# Minibinder mutations against a DUF4178 domain-containing protein

The target was a DUF4178 domain-containing protein from Micromonosporaceae.

Target sequence: MVPSWEGSLLAGTVAWRILRASQEGQRMPRMHDTQPLYLLTVECYEFVDDGWPPWVKARLVDADGNTWHFAEKTPMFFDQDEPTGSTPLPVMGNGRCEILQSGLDSQGNEILVVRAEVEAIEDDICEFRVRPEQIAGRWNA

Starting binder: SKRLRKIAKNVNYIKDFIDWAVKRGDTPKERIRAEVEKTLKKIIKEGELTEESPLFIEIRAAVLAYLEAELAKM

The two are predicted to dock like this:
């Protein structure tokens, strides 16, 4: 009988603890405090190559109207129904993010500040002001 | 901090990739292993680790255990 997969789940848990530590700066990561993750919708608009898995370019238009660009391999944005070379683009994918805070913009519209797992090509930034509609749901490991 | 983010992102990619590749079911196991090993080397380089780093030893062990368990389901 194959052993339990607790070690495999720990690989994912270790990664999230490392990610949290890097985002929290000087503070030690808390082993029991896991922030919920959400799905940030991005528009996948171009294949970079025909590699395996392929690289795709994606973009996010933030709440202020600024466009940010990403390049990642398709498993980072799709868990099924990934686009292929024959799929008409654009298609929507999802990146994982944390919601850091919520509030209102200067016009009274809802806004979320998120920290994405992926970084924008332009400035290696990973924090964005987005609309609630850009959150597709909660990520369930 | 940026170094740790890159390590974490690449580890999460490996899990996403394995889950994705196994779900597809159309890829030889050796090709899946090769992509995982390639990404482990990327973790060393971008994470400024060595093969002897305790963190990398832990990551590699967990990743390979997960990989072989998932491949066994194919």
């Amino acid at each position: 009988m194959v052993p339990s997969w607790e070690g495999s789940l720990l690989a994912g848990t270790v990664a999230w603890r490392i990610l949290r530590a890097s985002q929290e700066g000087q503070r030690m990561p808390r082993m029991h405090d896991t922030q919920p993750l959400y799905l940030l919708t991005v528009e996948c608009y171009e294949f970079v190559d025909d590699g395996w898995p392929p690289w795709v370019k994606a973009r996010l238009v933030d709440a202020d109207g600024n466009t940010w660009h990403f390049a990642e391999k398709t498993p980072m944005f799709f868990d099924q129904d990934e686009p292929t070379g024959s799929t008409p683009l654009p298609v929507m994918g999802n990146g994982r993010c944390e919601i850091l805070q919520s509030g209102l913009d200067s016009q009274g519209n809802e806004i979320l500040v998120v920290r994405a797992e992926v970084e924008a090509i332009e400035d290696d930034i990973c924090e964005f002001r987005v609309r609630p509609e850009q959150i597709a749901g909660r990520w369930n490991a | 901090s940026k170094r740790l983010r890159k390590i974490a992102k690449n580890v999460n990619y490996i899990k996403d990739f394995i889950d994705w590749a196994v779900k597809r079911g159309d890829t030889p196991k050796e090709r899946i292993r090769a992509e995982v090993e390639k990404t482990l080397k990327k973790i060393i380089k971008e994470g400024e680790l060595t093969e002897e780093s305790p963190l990398f030893i832990e990551i590699r062990a967990a990743v390979l255990a997960y990989l072989e368990a998932e491949l066994a389901k194919m």

All structures and outcomes below are predictions from a structural model, plausible but never measured.

## Trial 1: p.Ala65Arg

Binder Ala65, in helix 3, had no stable target contact. The modeled complex suggested that p.Ala65Arg left binding about where the starting design had it. The pose shifted, but arginine found no lasting partner either. The starting design remained the incumbent.

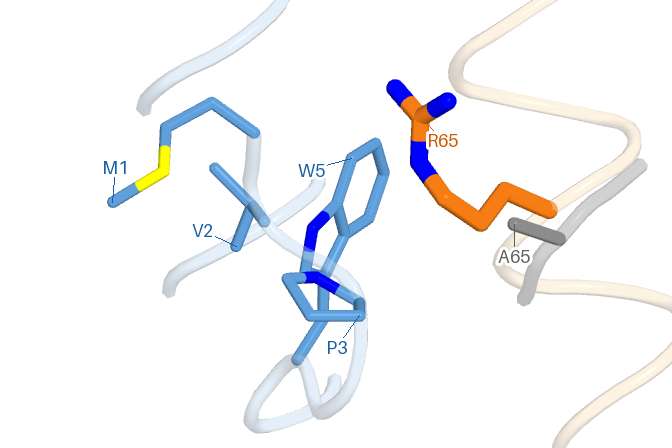
p.Ala65Arg with target Met1, Val2, Pro3 and Trp5; in close-ups, the old side chain is gray, the new one orange and target residues blue. The close-ups each come from a single predicted structure, whose polar contacts are dashed; the text follows the consensus of the predictions, so the two can differ.

## Trial 2: p.Ala69Lys

Binder Ala69, a turn further along, also lacked a steady partner. The main point about p.Ala69Lys was that it left the predicted interaction essentially alone. Lysine engaged nothing consistently, which probably explained the tie, and it was not kept.

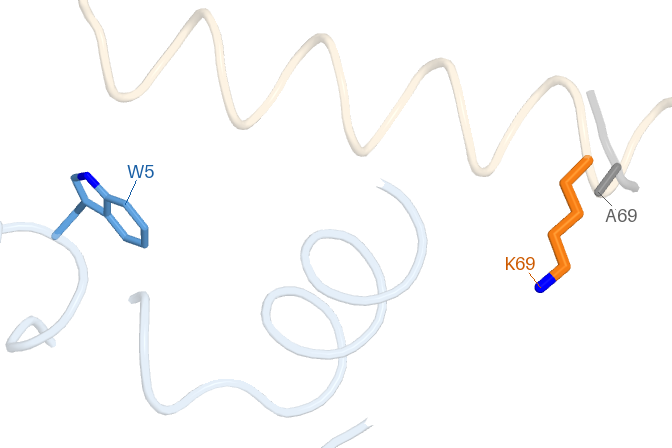
p.Ala69Lys with target Trp5.

## Trial 3: p.Ser1Tyr + p.Lys9Arg

Binder Ser1 made no steady contact, while Lys9, in helix 1, formed a salt bridge with target Glu72 and lay against Met76. As far as predicted binding went, the pair was detrimental and was dropped. Tyr1 found no partner, and in a shifted pose Arg9 kept the bridge but lost Met76. That lost packing may have mattered, though neither mutation was tested alone.

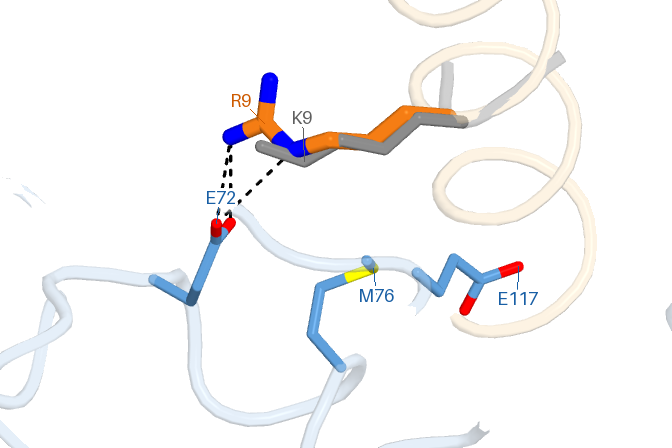
p.Lys9Arg with target Glu72, Met76 and Glu117.

## Trial 4: p.Val63Phe + p.Ala69Asn

Neither helix 3 residue had a lasting target contact. The model suggested that the pair, versus the incumbent, made little difference to binding. The binder shifted, placing Phe63 against target Ala11, Asn69 against Ser4 and Ala62 against Leu10, while binder Glu58 bridged to target Arg17. These additions brought no evident benefit, and the incumbent stood.

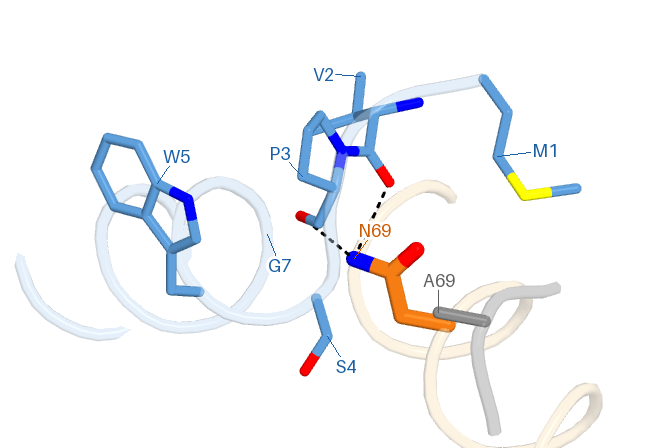
p.Ala69Asn with target Met1, Val2, Pro3, Ser4, Trp5 and Gly7.

## Trial 5: p.Lys9Gly + p.Thr27Tyr

Binder Lys9 engaged target Glu72 and Met76, and Thr27, in the loop after helix 1, rested on target Trp52. The thing to know about this pair was that it weakened the predicted interaction. Tyr27 still met Trp52, but Gly9 held nothing. The shifted binder gained packing on target Leu10, Arg30 and Met31, but lost its Val11 contact with target Ala15 and its Asn12 hydrogen bond to target Glu117. Glycine removes the charge and tends to destabilize helices, so it was a plausible cause. Both mutations were discarded.

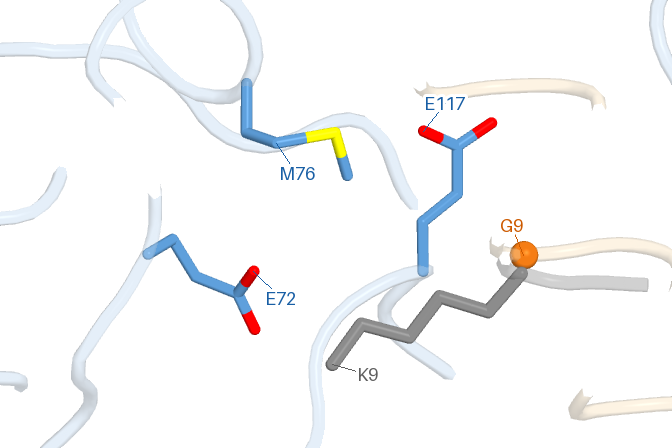
p.Lys9Gly with target Glu72, Met76 and Glu117.

## Trial 6: p.Arg31Lys

Binder Arg31, in helix 2, leaned on target Trp52. For predicted binding, p.Arg31Lys was roughly neutral. Lysine kept that contact, suggesting that either long, basic side chain could cover the ring, although the pose moved and binder Val11 left target Ala15. Arg31 stayed.

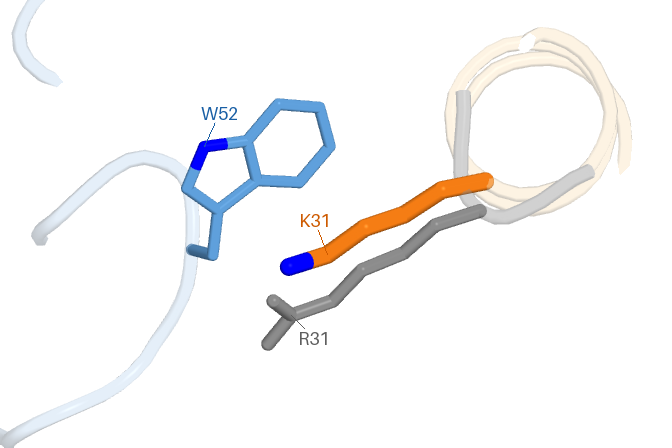
p.Arg31Lys with target Trp52.

## Trial 7: p.Lys2Glu + p.Glu35Leu

Binder Lys2 packed and ion-paired with target Asp124; Glu35, in helix 2, touched target Pro53 and bridged to Lys73. The model suggested that the pair greatly loosened binding relative to the incumbent. No reliable pose emerged, so new contacts could not be read. Reversing one charge beside an aspartate and removing another could both have hurt. Neither mutation was kept.

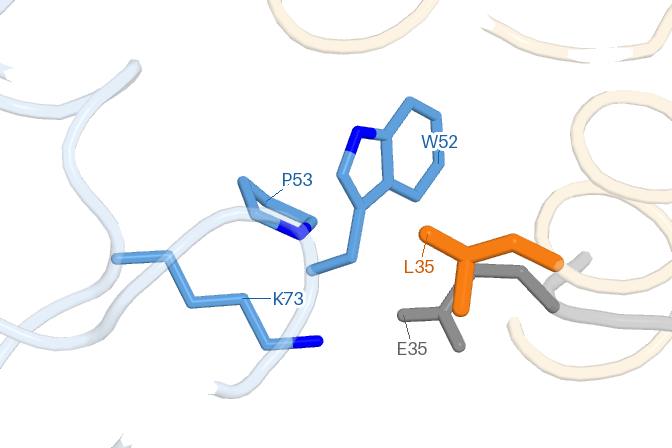
p.Glu35Leu with target Trp52, Pro53 and Lys73.

## Trial 8: p.Tyr13Arg

Binder Tyr13, in helix 1, lay against target Lys73, Pro75 and Met76. The upshot of p.Tyr13Arg was a weaker predicted interaction. In a shifted pose, arginine left that patch to touch target Trp55 and bridge to Glu72. The salt bridge apparently could not replace a ring fitted against largely nonpolar surface, and tyrosine stayed.

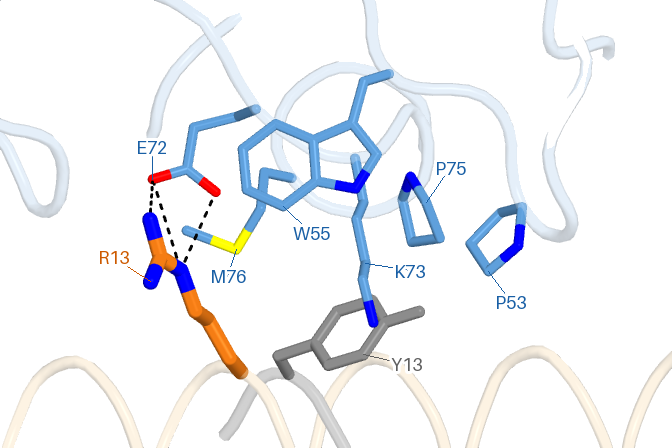
p.Tyr13Arg with target Pro53, Trp55, Glu72, Lys73, Pro75 and Met76.

## Trial 9: p.Tyr66Lys

Binder Tyr66, in helix 3, had no consistent partner. As far as modeled binding went, p.Tyr66Lys was about neutral. Lysine only grazed target Ser8, probably too lightly to matter, while a shift brought binder Lys15 onto target Ala11 and binder Val63 onto target Leu10. The incumbent held.

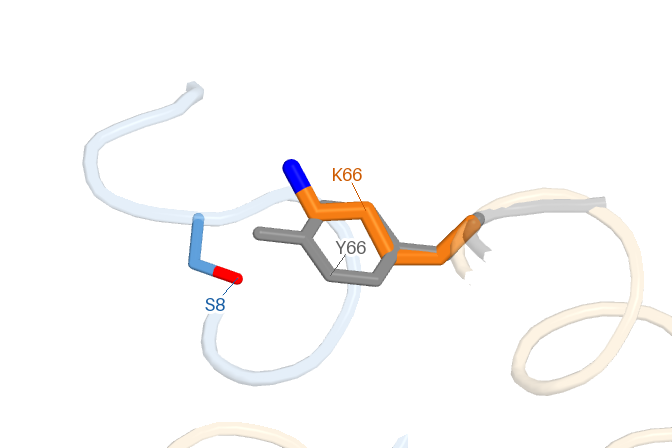
p.Tyr66Lys with target Ser8.

## Trial 10: p.Leu55Arg

Binder Leu55, also in helix 3, made no steady target contact. The modeled complex suggested that p.Leu55Arg hardly changed binding versus the incumbent. The binder repositioned, with Arg55 and Leu4 on target Trp5, Lys15 on target Ala15 and Glu58 on target Trp16, while its Val11 left Ala15. The arrangements seemed comparable, and leucine was retained.

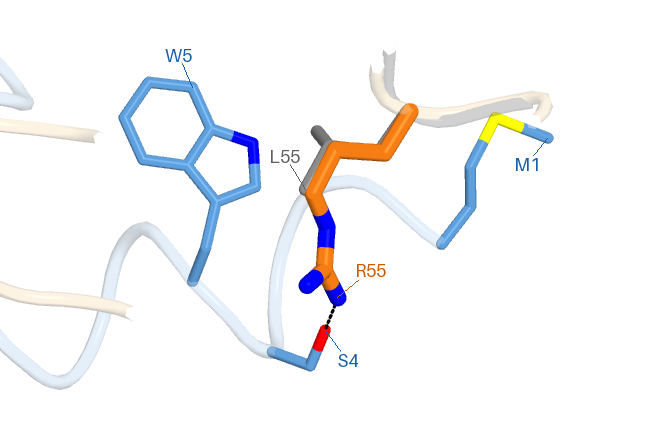
p.Leu55Arg with target Met1, Ser4 and Trp5, the old binder overlaid on the new pose.

## Trial 11: p.Lys15His + p.Phe17Val

In helix 1, binder Lys15 had no stable partner and Phe17 rested on target Trp52 and Pro53. The thing to know about this pair was that it strengthened the predicted interaction, making it the new incumbent. His15 hydrogen-bonded to the target Met28 backbone and packed against Met28 and Arg30. Val17 kept phenylalanine's partners, and the pose shifted so that binder Ala21 and Glu35 also reached Trp52. The smaller valine may have allowed a closer approach, but the mutations' contributions could not be separated.

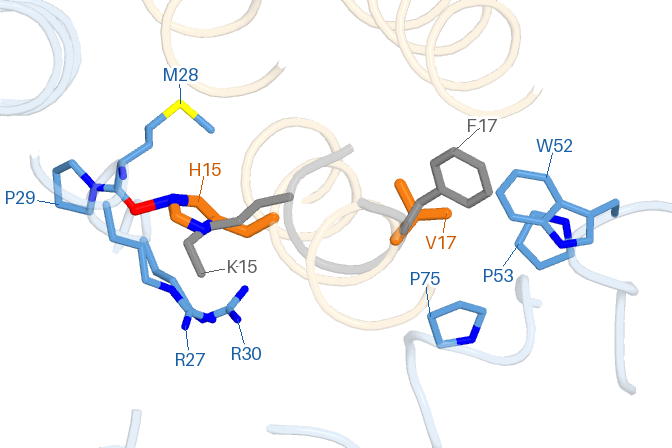
p.Lys15His + p.Phe17Val with target Arg27, Met28, Pro29, Arg30, Trp52, Pro53 and Pro75.

## Trial 12: p.Tyr13Phe + p.Leu55Met

Binder Tyr13 covered target Lys73, Pro75 and Met76, and Leu55 just brushed target Ala15. For predicted binding, the pair was severely detrimental and was rejected. Phe13 kept the same partners, and Met55 had no steady contact. These small differences did not explain so large a loss, nor could the missing hydroxyl alone be blamed.

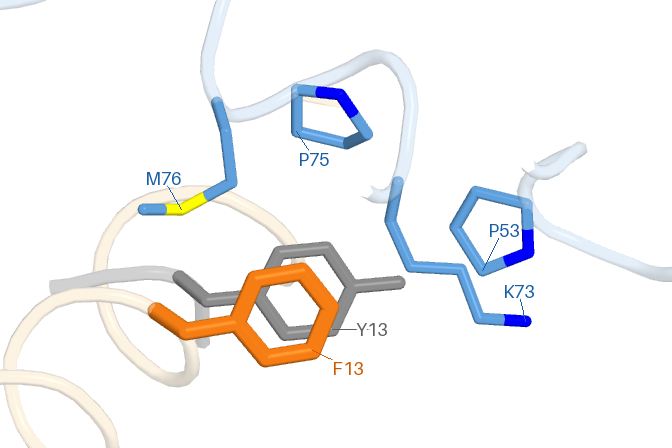
p.Tyr13Phe with target Pro53, Lys73, Pro75 and Met76.

## Trial 13: p.Asp16Leu

Binder Asp16, in helix 1, bridged to target Arg30 and Arg96 and touched Pro75, but sat near the like-charged Glu117. The model suggested that p.Asp16Leu tightened binding, and it became the incumbent. Leucine packed against target Pro75 and Met76. Nonpolar packing and relief from repulsion apparently outweighed the lost salt bridges. Elsewhere, binder Arg5 met target Cys126 and binder Lys23 met target Gln80, while binder Val17 left target Trp52.

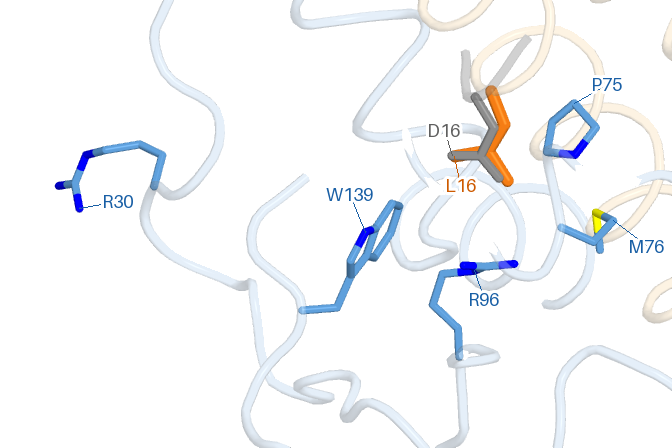
p.Asp16Leu with target Arg30, Pro75, Met76, Arg96 and Trp139.

## Trial 14: p.Asn12Thr + p.Ala62Lys

Binder Asn12, in helix 1, packed against and hydrogen-bonded to target Glu117; Ala62 skimmed target Leu19. The notable thing about this pair was that the predicted interaction stayed much the same. In a shifted pose, Thr12 kept both interactions and added target Arg96, while Lys62 merely grazed target Trp5. Threonine's hydroxyl seemed able to stand in for the amide, but the incumbent remained.

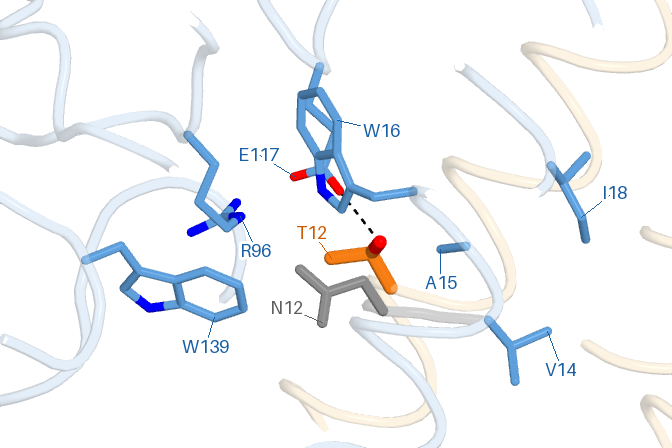
p.Asn12Thr with target Val14, Ala15, Trp16, Ile18, Arg96, Glu117 and Trp139.

## Trial 15: p.Asp19Asn + p.Ala65Glu

Neither binder Asp19, in helix 1, nor Ala65 had a steady partner. As far as predicted binding went, the pair was beneficial and was carried forward. Asn19 still had no lasting contact, and Glu65 only brushed target Leu10. Binder His15, Leu16 and Val17 gained packing on target Trp139, Arg96 and Trp52, respectively. Target Lys73 lost both its bridge to binder Glu35 and its unfavorable closeness to binder Lys38. The mutated residues' own contacts did not explain the gain, which may have been indirect.

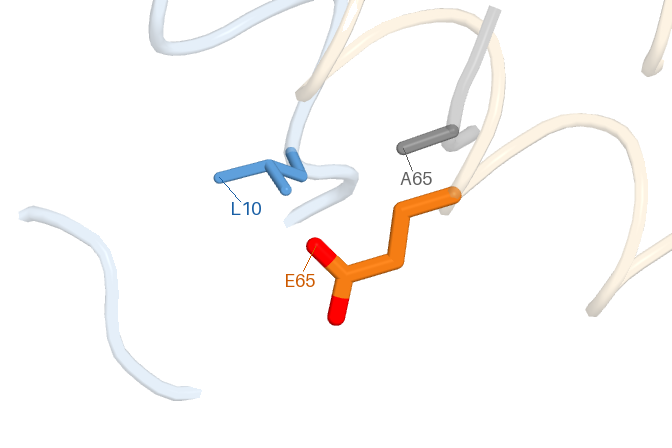
p.Ala65Glu with target Leu10.

## Trial 16: p.Lys6Ile + p.Lys9Arg

Binder Lys6 had no stable contact, while Lys9 now bridged to target Glu72 and Glu119 and lay against Met76 and Val118. The model suggested that the pair loosened binding sharply versus the incumbent, which stood. Ile6 found no partner, and Arg9 kept only the Glu72 bridge. As in trial 3, arginine lost Met76, hinting that its broad tip fitted poorly, although it was again not tested alone.

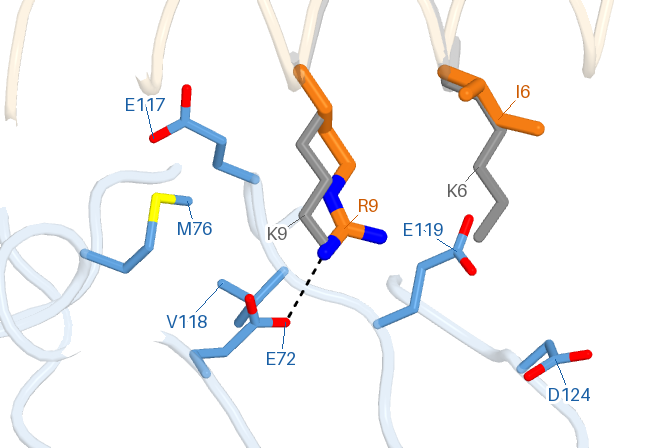
p.Lys6Ile + p.Lys9Arg with target Glu72, Met76, Glu117, Val118, Glu119 and Asp124.

## Trial 17: p.Leu16Asn

Binder Leu16 packed against target Pro75, Met76 and Arg96. The lesson of p.Leu16Asn was that it weakened the predicted interaction, so leucine stayed. Asparagine still touched Pro75 and hydrogen-bonded to its backbone and to Arg96, but lost Met76. With aspartate also trailing leucine, this site seemed to reward nonpolar packing over polar bonds.

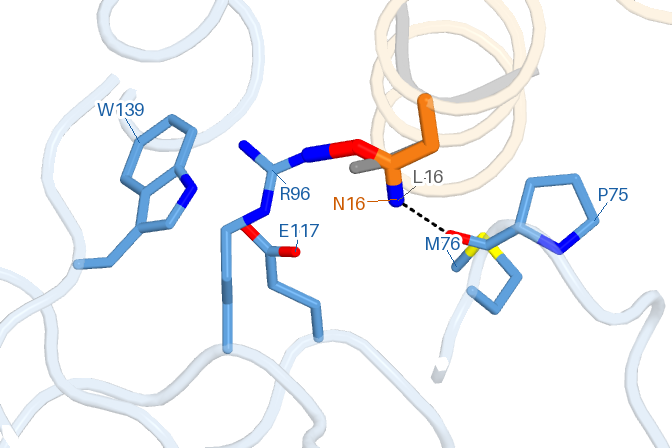
p.Leu16Asn with target Pro75, Met76, Arg96, Glu117 and Trp139.

## Trial 18: p.Arg5Leu + p.Arg31Trp

Binder Arg5, in helix 1, bridged to target Glu119, hydrogen-bonded to the Ala116 backbone and touched Cys126, despite the like-charged Arg115 nearby. Binder Arg31 rested on target Trp52. For predicted binding, the pair was highly detrimental and was dropped. Trp31 kept Trp52, but the pose shifted, Leu5 only skimmed target Ser8 and Leu10, and binder Trp20 lost its hydrogen bond to target Glu82. Losing Arg5's polar anchoring was a likely cause, though tryptophan's bulk could have contributed.

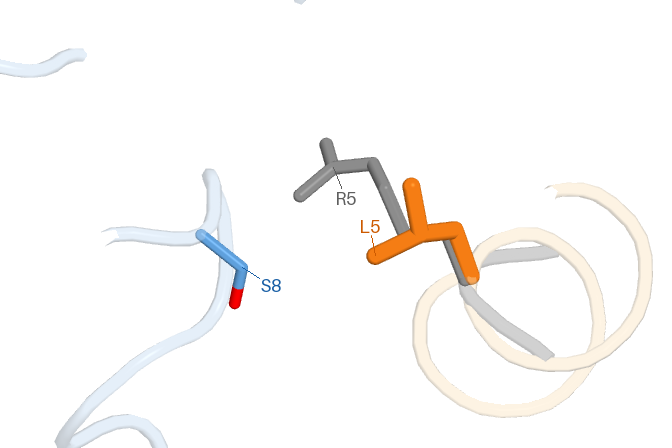
p.Arg5Leu with target Ser8, the old binder overlaid on the new pose.

## The final design and the target's preferences

The best design came from trial 15 and carried p.Lys15His + p.Asp16Leu + p.Phe17Val + p.Asp19Asn + p.Ala65Glu. It was predicted to bind far better than the start, with a confidently modeled interface.

Final binder: SKRLRKIAKNVNYIHLVINWAVKRGDTPKERIRAEVEKTLKKIIKEGELTEESPLFIEIRAAVLEYLEAELAKM

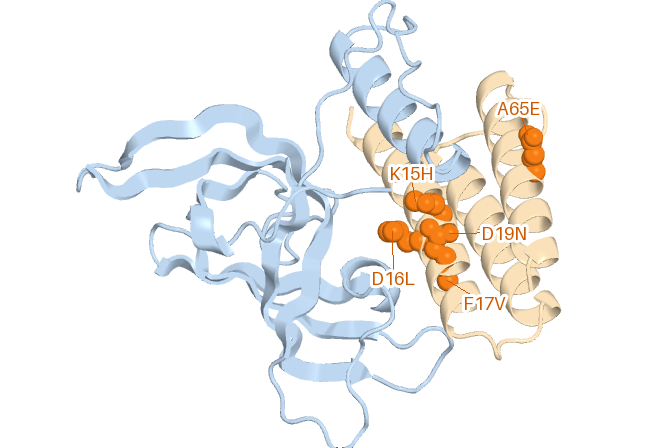
The final complex, with the target pale blue, the binder pale orange and side chains that differ from the start as orange spheres.

The predictions favored an interface carried by helix 1. Near its start, basic side chains met target acids: Lys2 with Asp124, Arg5 with Glu119, and Lys9 with Glu72 and Glu119. Binder position 12 suited a small hydrogen-bonding residue facing target Glu117.

In the middle, the predictions favored binder Tyr13 and a nonpolar Leu16 over target Pro75 and Met76, with leucine the clearest single gain. His15 and Val17 were favored as a pair, ending against target Ala11, Gly12 and Trp139, and target Trp52, Pro53 and Pro75, respectively. Binder Trp20 covered that latter patch and hydrogen-bonded to target Glu82, while binder Lys23 and Arg24 bridged to target Asp79 and Glu82; these three were never varied.

The predictions disfavored arginine at binder position 13 and aspartate or asparagine at 16. They also disfavored every variant that replaced Lys2, Arg5 or Lys9, and the one carrying Phe13, though all had a second mutation. Mutations confined to helix 3 made little predicted difference, even when they added contacts.